# Substitutions in a nanobody against a bacterial DUF4286 protein

The target is a bacterial DUF4286 domain-containing protein.

Target sequence: MNLYEIWVDLAPGAKDRELISAIQNWLDHHVQNQTIETYRISRRKFGFGFAPLGEFHITIETSDLAQLDAAFSLTATRTGDVEHLHREVYSRVTNYHAALYRDFPDPQDMR

Starting nanobody, numbered sequentially along the chain: QVQLVESGGGLVQPGRSLRLSCAASGYTNDLAYAAWYRQAPGKQRELVASIMGDGYYKYADSVKGRFTISRDNGKNTVYLQMNSLKPEDTAVYYCNVGFILYWGQGTQVTVSS

A model of the two together, with the target as the first chain:
Amino acid sequence: MNLYEIWVDLAPGAKDRELISAIQNWLDHHVQNQTIETYRISRRKFGFGFAPLGEFHITIETSDLAQLDAAFSLTATRTGDVEHLHREVYSRVTNYHAALYRDFPDPQDMR
Amino acid sequence: QVQLVESGGGLVQPGRSLRLSCAASGYTNDLAYAAWYRQAPGKQRELVASIMGDGYYKYADSVKGRFTISRDNGKNTVYLQMNSLKPEDTAVYYCNVGFILYWGQGTQVTVSS
């Protein structure tokens, strides 16, 4: 799996439950279109963590880079509905960070 | 706050070249995913080129062999080298990194005789 990791903070005036609903609406659309395999949403516990990273953590899983590229393209190029779903997320967040990870050890090395 | 600023567009004759730049500020990751999109009047925004990781590249068929995407992580900058420009390449060009959701004003490229 490729693991696209996102960290964000809640924007001033935004509500956490509304943010989570917006993320679910957005990423469920990607799951339904098979542009991602699954996702997970988590929140920082006890306020401990690396200070630059945001309070909310989203993990997006894809089977390969081609699927991840299709997810970016769907988000960026679809009209109306996809742009609206995506806007409902980004209007509620600040302090965006992302990183790309993969499963390790590599599947071929687990033999 | 992440900001993306596109530049380098202009009015050029067919067959000429332009180099677009996109400066990412407030974005502290390596540019693991970067892409250029374009939108012509009355048309949908379309992918032009993307780069991911160390060697995954994708180009629209209409630009393959003419356009080259590149990045400089040290400068947090993404480039699009556009050679052999055609009137059909006339559009506003936008850059994007990952699921960054803000579309700036873009940079206008006009290819006309």

All structures and binding effects here are model predictions, so experiments might show something different.

## 1. I100K and L101N

In the model, I100K with L101N appears to compromise binding relative to the starting nanobody, the current lead. In the binder's CDR3, Ile100 rests against target Tyr96 and Leu101 against target His86, while the variant cannot be placed reliably. Trading hydrophobic side chains for charged and polar ones plausibly spoils this packing, though either could be responsible. Neither is kept.

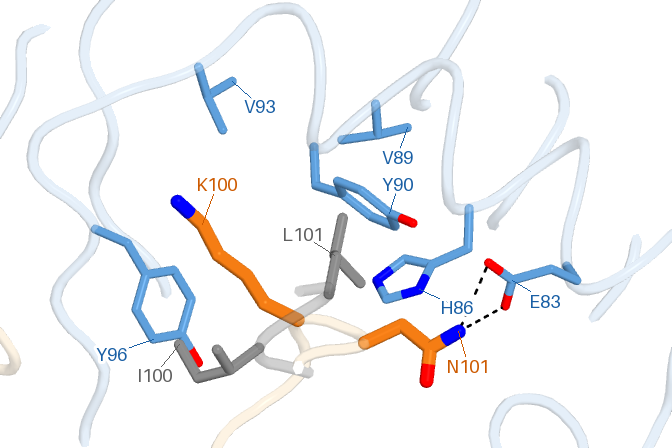
I100K and L101N near target His86, Tyr90 and Tyr96, with old side chains in gray, new ones in orange and target residues in blue. The close-ups each come from a single predicted structure, whose polar contacts are dashed; a bond that most other predictions lack is treated as absent in the text.

## 2. G98D

Against the target, the G98D form is predicted to perform better than the current lead. Gly98, in CDR3, only brushes target Tyr4 and Phe72, whereas aspartate sits against Tyr4. A side chain here probably fills space that glycine leaves empty, and may also steady the loop. G98D is carried forward.

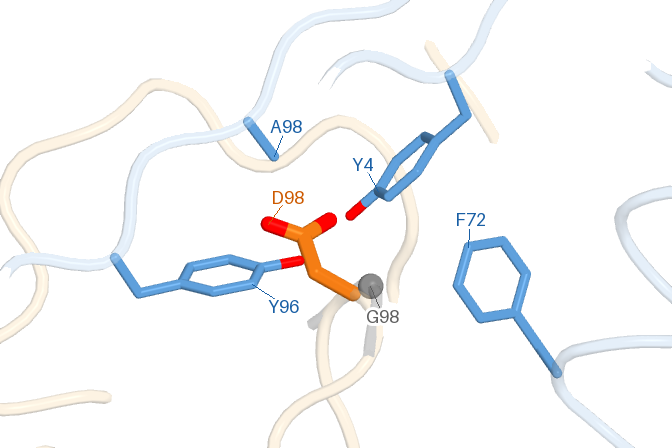
G98D with target Tyr4, Phe72, Tyr96 and Ala98.

## 3. A35I and M52I

What A35I and M52I produce together is tighter predicted binding. Ala35 in CDR1 makes no lasting contact, but isoleucine reaches Ser73 and Ala76 on a target helix. In CDR2, Ile52 keeps methionine's contacts with target Leu65, Leu68 and Asp69, and binder Arg45 now meets target Thr77. The added reach at 35 is a plausible explanation, although neither substitution is tested alone. Both join the lead.

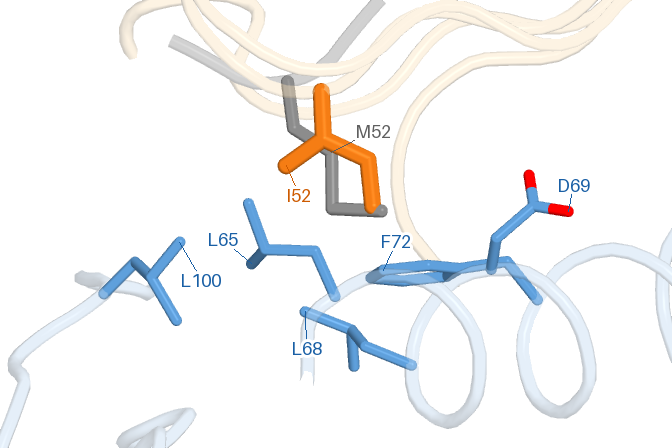
M52I with target Leu65, Leu68, Asp69 and Phe72.

## 4. Y33R and Y56F

With Y33R and Y56F, the binder is predicted to underperform the current lead by a wide margin. Tyr33 in CDR1 hydrogen-bonds to target Asp69 and Ser73 and lies against Phe72, while Tyr56 in CDR2 covers target Leu65, Ala66 and Asp69. The variant has no dependable pose. Burying arginine beside Phe72 seems more disruptive than removing the hydroxyl at 56, but the two effects are not separated. The lead stands.

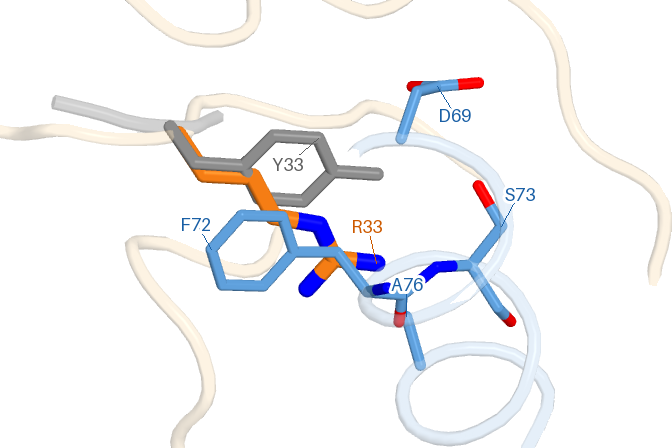
Y33R laid onto the earlier design's pose, with target Asp69, Phe72 and Ser73.

## 5. Y33S and S50G

The Y33S/S50G mutant looks like a large step backward in predicted binding. Tyr33 and the CDR2 residue Ser50 both hydrogen-bond to target Asp69 in the lead, and no convincing complex emerges once they are replaced. Serine is probably too small to cover target Phe72, and glycine has no hydroxyl to offer Asp69. Both substitutions are dropped.

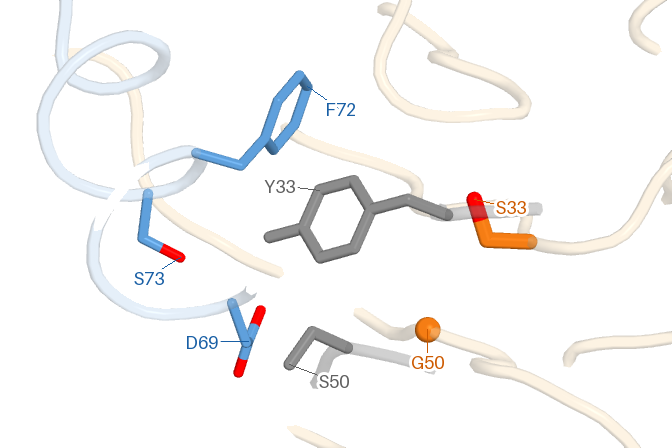
Y33S and S50G with target Asp69, Phe72 and Ser73.

## 6. Y33L and I100L

For Y33L with I100L, predicted binding improves. Leu33 gives up tyrosine's hydrogen bonds to target Asp69 and Ser73, but nestles among target Tyr4, Leu68 and Phe72. Ile100, which by now only grazes target Tyr90, becomes a leucine lying against Tyr96.

Elsewhere, binder Ile35 gains target Phe72 and binder Trp103 gains Tyr90. Binder Arg45 loses target Thr77, and binder Lys58 loses its salt bridge to Asp69. Better hydrophobic packing seems to outweigh the lost polar bonds, with the credit belonging to the pair. Both are carried forward.

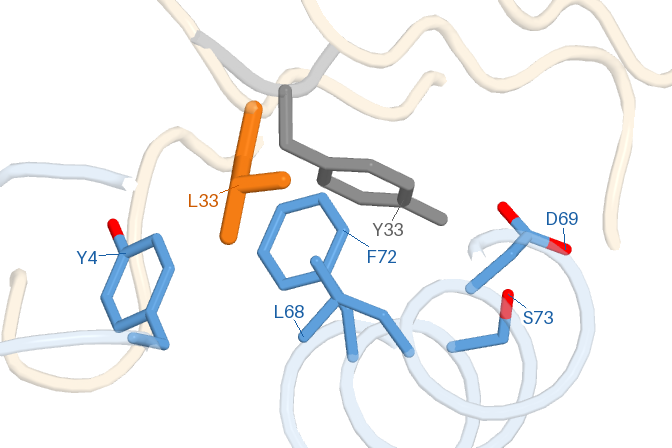
Y33L with target Tyr4, Leu68, Asp69, Phe72 and Ser73.

## 7. F99M and L101V

In the model, F99M with L101V appears to be neutral for binding. Phe99 in CDR3 fills a pocket lined by target Tyr4, Trp26, Ile60, Leu68, Ala71, Phe72 and Thr75, and its backbone hydrogen-bonds to His86 and Tyr96. Methionine keeps Tyr4, Trp26, Ala71, Phe72 and the His86 bond, apparently enough for a flexible hydrophobic stand-in. Leucine and valine at 101 both just skim target His86. The lead is unchanged.

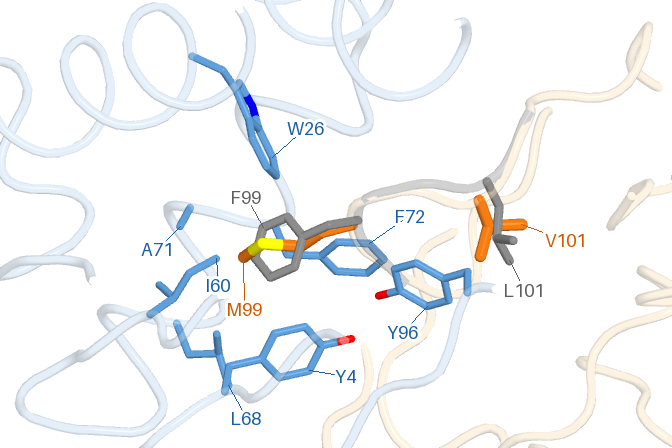
F99M and L101V, with target residues including Tyr4, Trp26, Ile60 and Phe72.

## 8. T28V and D98F

Against the target, the T28V/D98F form is expected to perform worse than the current lead. Valine cannot make the hydrogen bond from Thr28, in CDR1, to target His97. Phe98 keeps the contact Asp98 now has with target Tyr96 and adds target Ala98.

Binder Tyr27 shifts from target Tyr96 to His97, Asn29 loses His97, and Tyr37 loses Thr77. Binder Lys58 regains its Asp69 salt bridge and binder Asn96 meets Phe72. These gains evidently fall short, perhaps because CDR1 is unsettled. Neither substitution is kept.

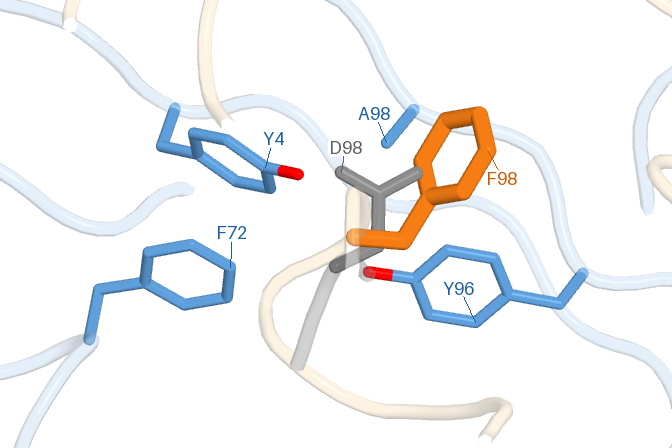
D98F with target Tyr4, Phe72, Tyr96 and Ala98.

## 9. N29S

What N29S produces is essentially unaltered predicted binding. Asn29 in CDR1 leans on target His97, while serine instead hydrogen-bonds to the backbone of target Ala98. One modest contact with this strand seems to replace another. The lead retains asparagine.

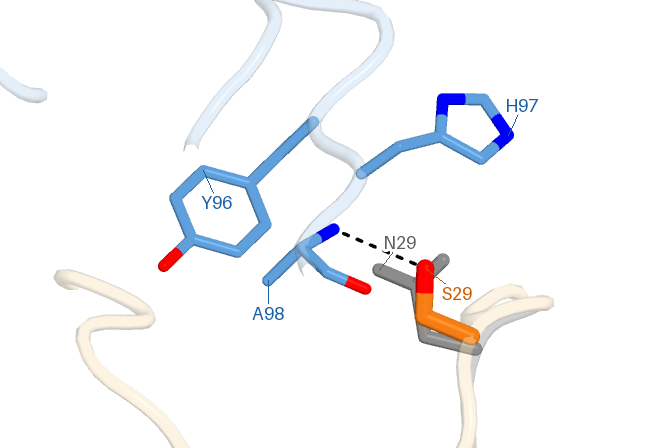
N29S with target Tyr96, His97 and Ala98.

## 10. S50Y and F99N

Assessed with S50Y and F99N, the binder falls far below the current lead in predicted binding. The lead's Ser50 bonds to target Asp69 and its Phe99 fills the pocket around target Trp26, but the variant finds no settled position. Tyrosine may crowd the helix, and asparagine is small and polar for such an oily cavity. Both are discarded.

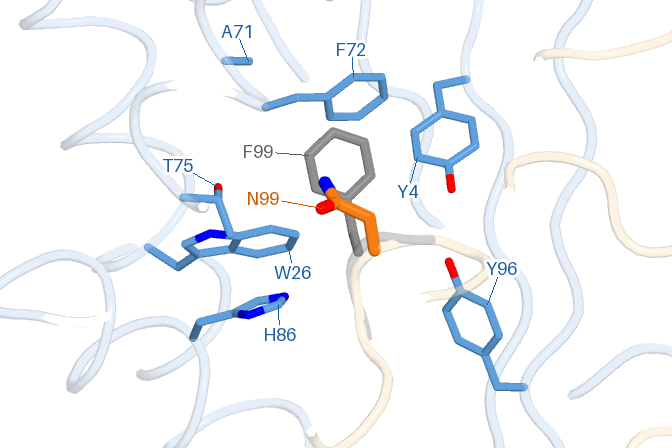
F99N with target Tyr4, Trp26, Ala71 and Phe72.

## 11. S50E and I52V

The S50E/I52V mutant looks like a major setback in computed binding. No trustworthy pose remains to show what becomes of Ser50's bond to target Asp69, or Ile52's packing against Leu65, Leu68 and Asp69. Glutamate would put a negative charge beside Asp69, making repulsion a likelier cause than the modest trimming at 52. The lead stays.

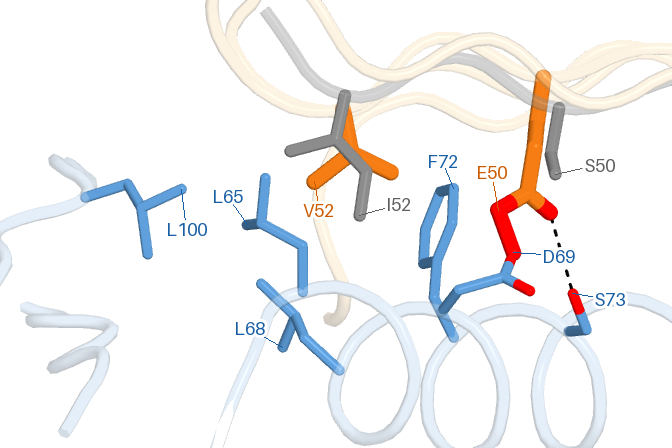
S50E and I52V with target Leu65, Leu68, Asp69 and Phe72.

## 12. Y56S and F99E

For Y56S with F99E, predicted binding worsens sharply. Serine removes the ring covering target Leu65, Ala66 and Asp69, and glutamate brings a charge to the hydrophobic pocket that holds Phe99. Either could be costly, and the modelled complex is too uncertain to distinguish them. Neither is kept.

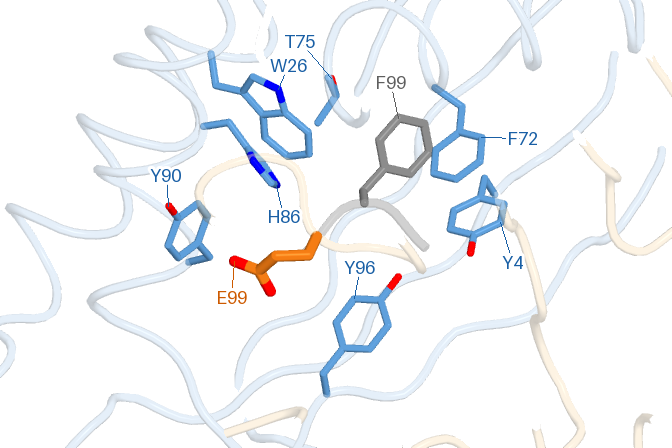
F99E laid onto the earlier design's pose, with target Tyr4, Trp26, Phe72 and His86.

## 13. F99K and L100Y

In the model, F99K with L100Y appears to compromise binding severely. Phe99 normally occupies the pocket and binder Leu100 rests on target Tyr96, but this variant has no reliable placement. Lysine's charge probably suits the pocket no better than glutamate's, and the effect of tyrosine at 100 remains unknown. The lead is unchanged.

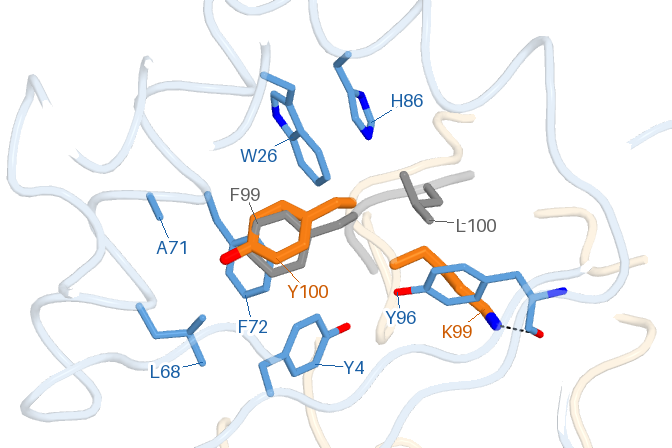
F99K and L100Y with target Tyr4, Trp26, Phe72 and Tyr96.

## 14. D98L

Against the target, the D98L form is predicted to perform worse than the current lead. Asp98 lies against target Tyr96, whereas Leu98 makes backbone hydrogen bonds to target Tyr4 and Tyr96. Binder Asn29 loses target His97, and Leu33 loses target Leu68. Leucine is close to aspartate in size, so this suggests that polarity matters here, perhaps for keeping CDR1 seated. Asp98 stays.

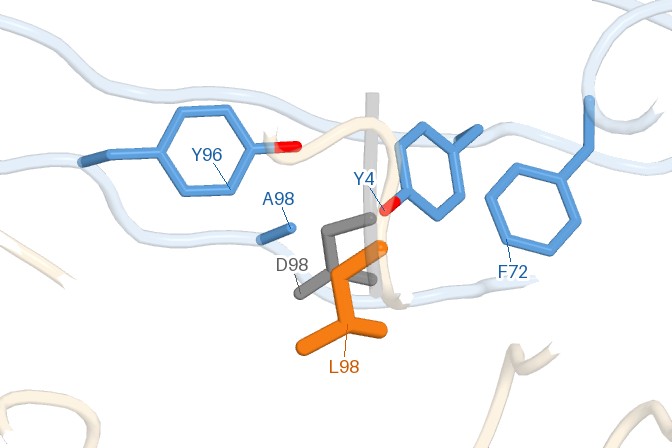
D98L with target Tyr4, Phe72, Tyr96 and Ala98.

## 15. S50F and F99Y

What S50F and F99Y produce is much weaker predicted binding. The variant yields no credible pose. Phenylalanine cannot reproduce Ser50's hydrogen bond to target Asp69 and needs far more room, while tyrosine would push a hydroxyl into the Phe99 pocket. Position 50 alone might account for the drop, so tyrosine at 99 is not cleanly tested. Both are dropped.

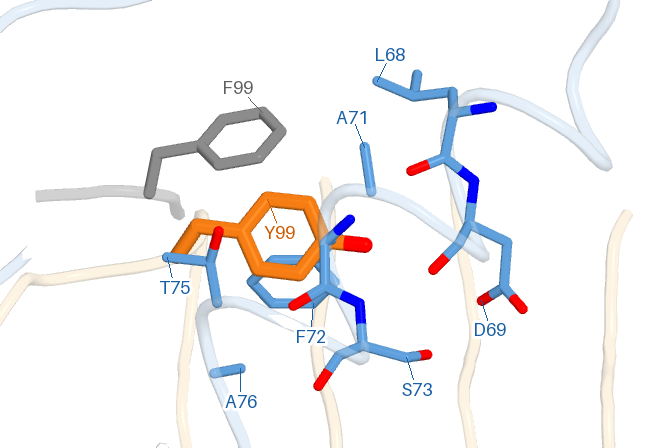
F99Y laid onto the earlier design's pose, with target Leu68, Ala71, Phe72 and Thr75.

## 16. T28S and D98F

With T28S and D98F, the binder is expected to underperform the current lead. Serine retains a hydroxyl but does not hold Thr28's bond to target His97. Phe98 touches target Tyr96 as aspartate does, and binder Asn29 again loses His97. That loss accompanies every leucine or phenylalanine at 98, implicating this position, although T28S may contribute. Neither is kept.

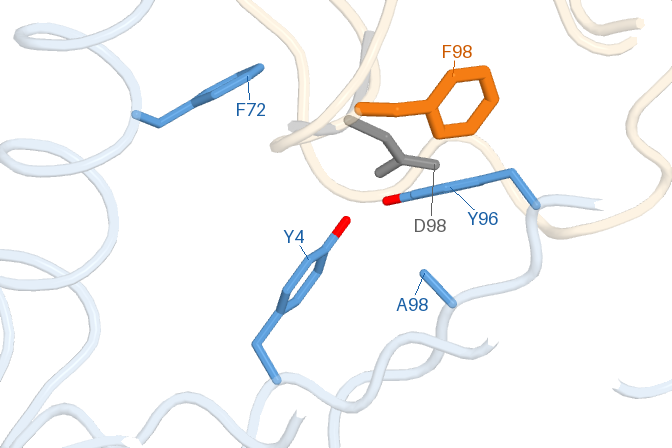
D98F with target Tyr4, Phe72, Tyr96 and Ala98.

## 17. I52V and D98E

The I52V/D98E mutant looks like an improvement in predicted binding. Val52 keeps isoleucine's contacts with target Leu65, Leu68 and Asp69. Glu98 stays against target Tyr96 and adds a hydrogen bond to Tyr4, plausibly through its longer reach, though the gain belongs to the pair. Valine's acceptability here also points to S50E as the problem in design 11. Both substitutions enter the lead.

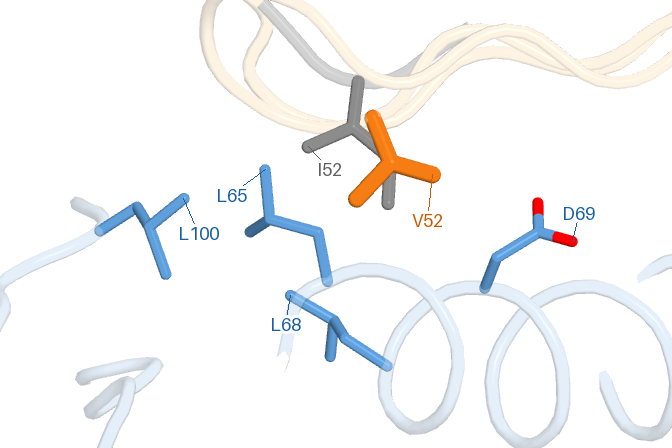
I52V with target Leu65, Leu68 and Asp69.

## 18. N29G

For N29G, predicted binding holds. Asn29 touches target His97 and hydrogen-bonds to the backbone of target Ala98, while glycine makes no persistent contact. Binder Leu100 picks up target Val89, which may compensate, or the side chain at 29 may simply matter little. The lead keeps Asn29.

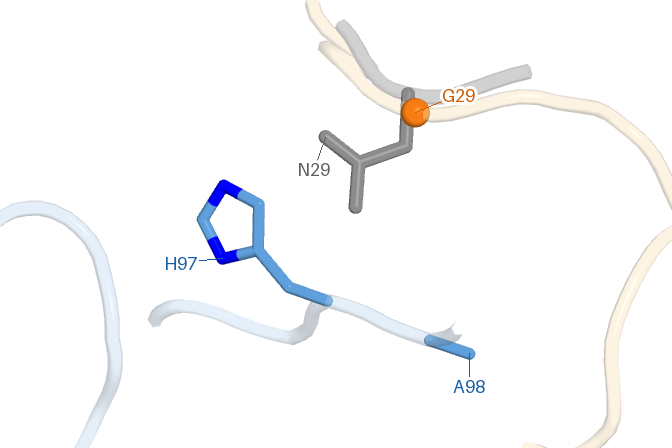
N29G with target His97 and Ala98.

## The final nanobody

Design 17 is the best overall, carrying Y33L, A35I, M52V, G98E and I100L relative to the start. Its predicted binding is far better than the starting nanobody's, and its interface is modelled with moderate confidence.

Final sequence: QVQLVESGGGLVQPGRSLRLSCAASGYTNDLALAIWYRQAPGKQRELVASIVGDGYYKYADSVKGRFTISRDNGKNTVYLQMNSLKPEDTAVYYCNVEFLLYWGQGTQVTVSS

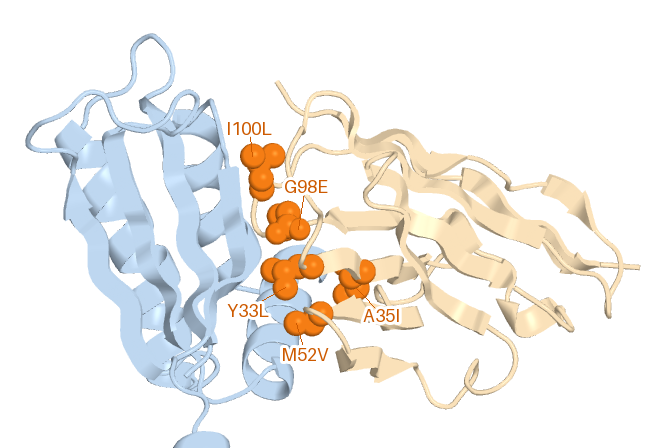
The whole final complex, with the target in pale blue, the binder in pale orange and side chains that differ from the start as orange spheres.

## What this target wants from a binder

The predictions favor a large hydrophobic side chain at binder position 99, in the pocket around target Tyr4, Trp26 and Phe72. Phenylalanine fills it and methionine appears tolerated. Designs with polar or charged residues there all fare much worse, though each carries another substitution.

Along the target helix from Leu65 to Ala76, the favored binder residues are aliphatic at 33, 35 and 52, with Tyr56 retained and a small serine at 50 bonding to target Asp69. Every design that replaces Ser50 with glycine, glutamate or an aromatic residue drops steeply, again always in a paired substitution.

Beside target Tyr4 and Tyr96, the predictions favor an acidic residue at binder position 98 over glycine, leucine or phenylalanine. They also support keeping binder positions 100 and 101 hydrophobic and, more tentatively, retaining Thr28. Position 29 is permissive, with asparagine, serine and glycine giving similar predicted binding.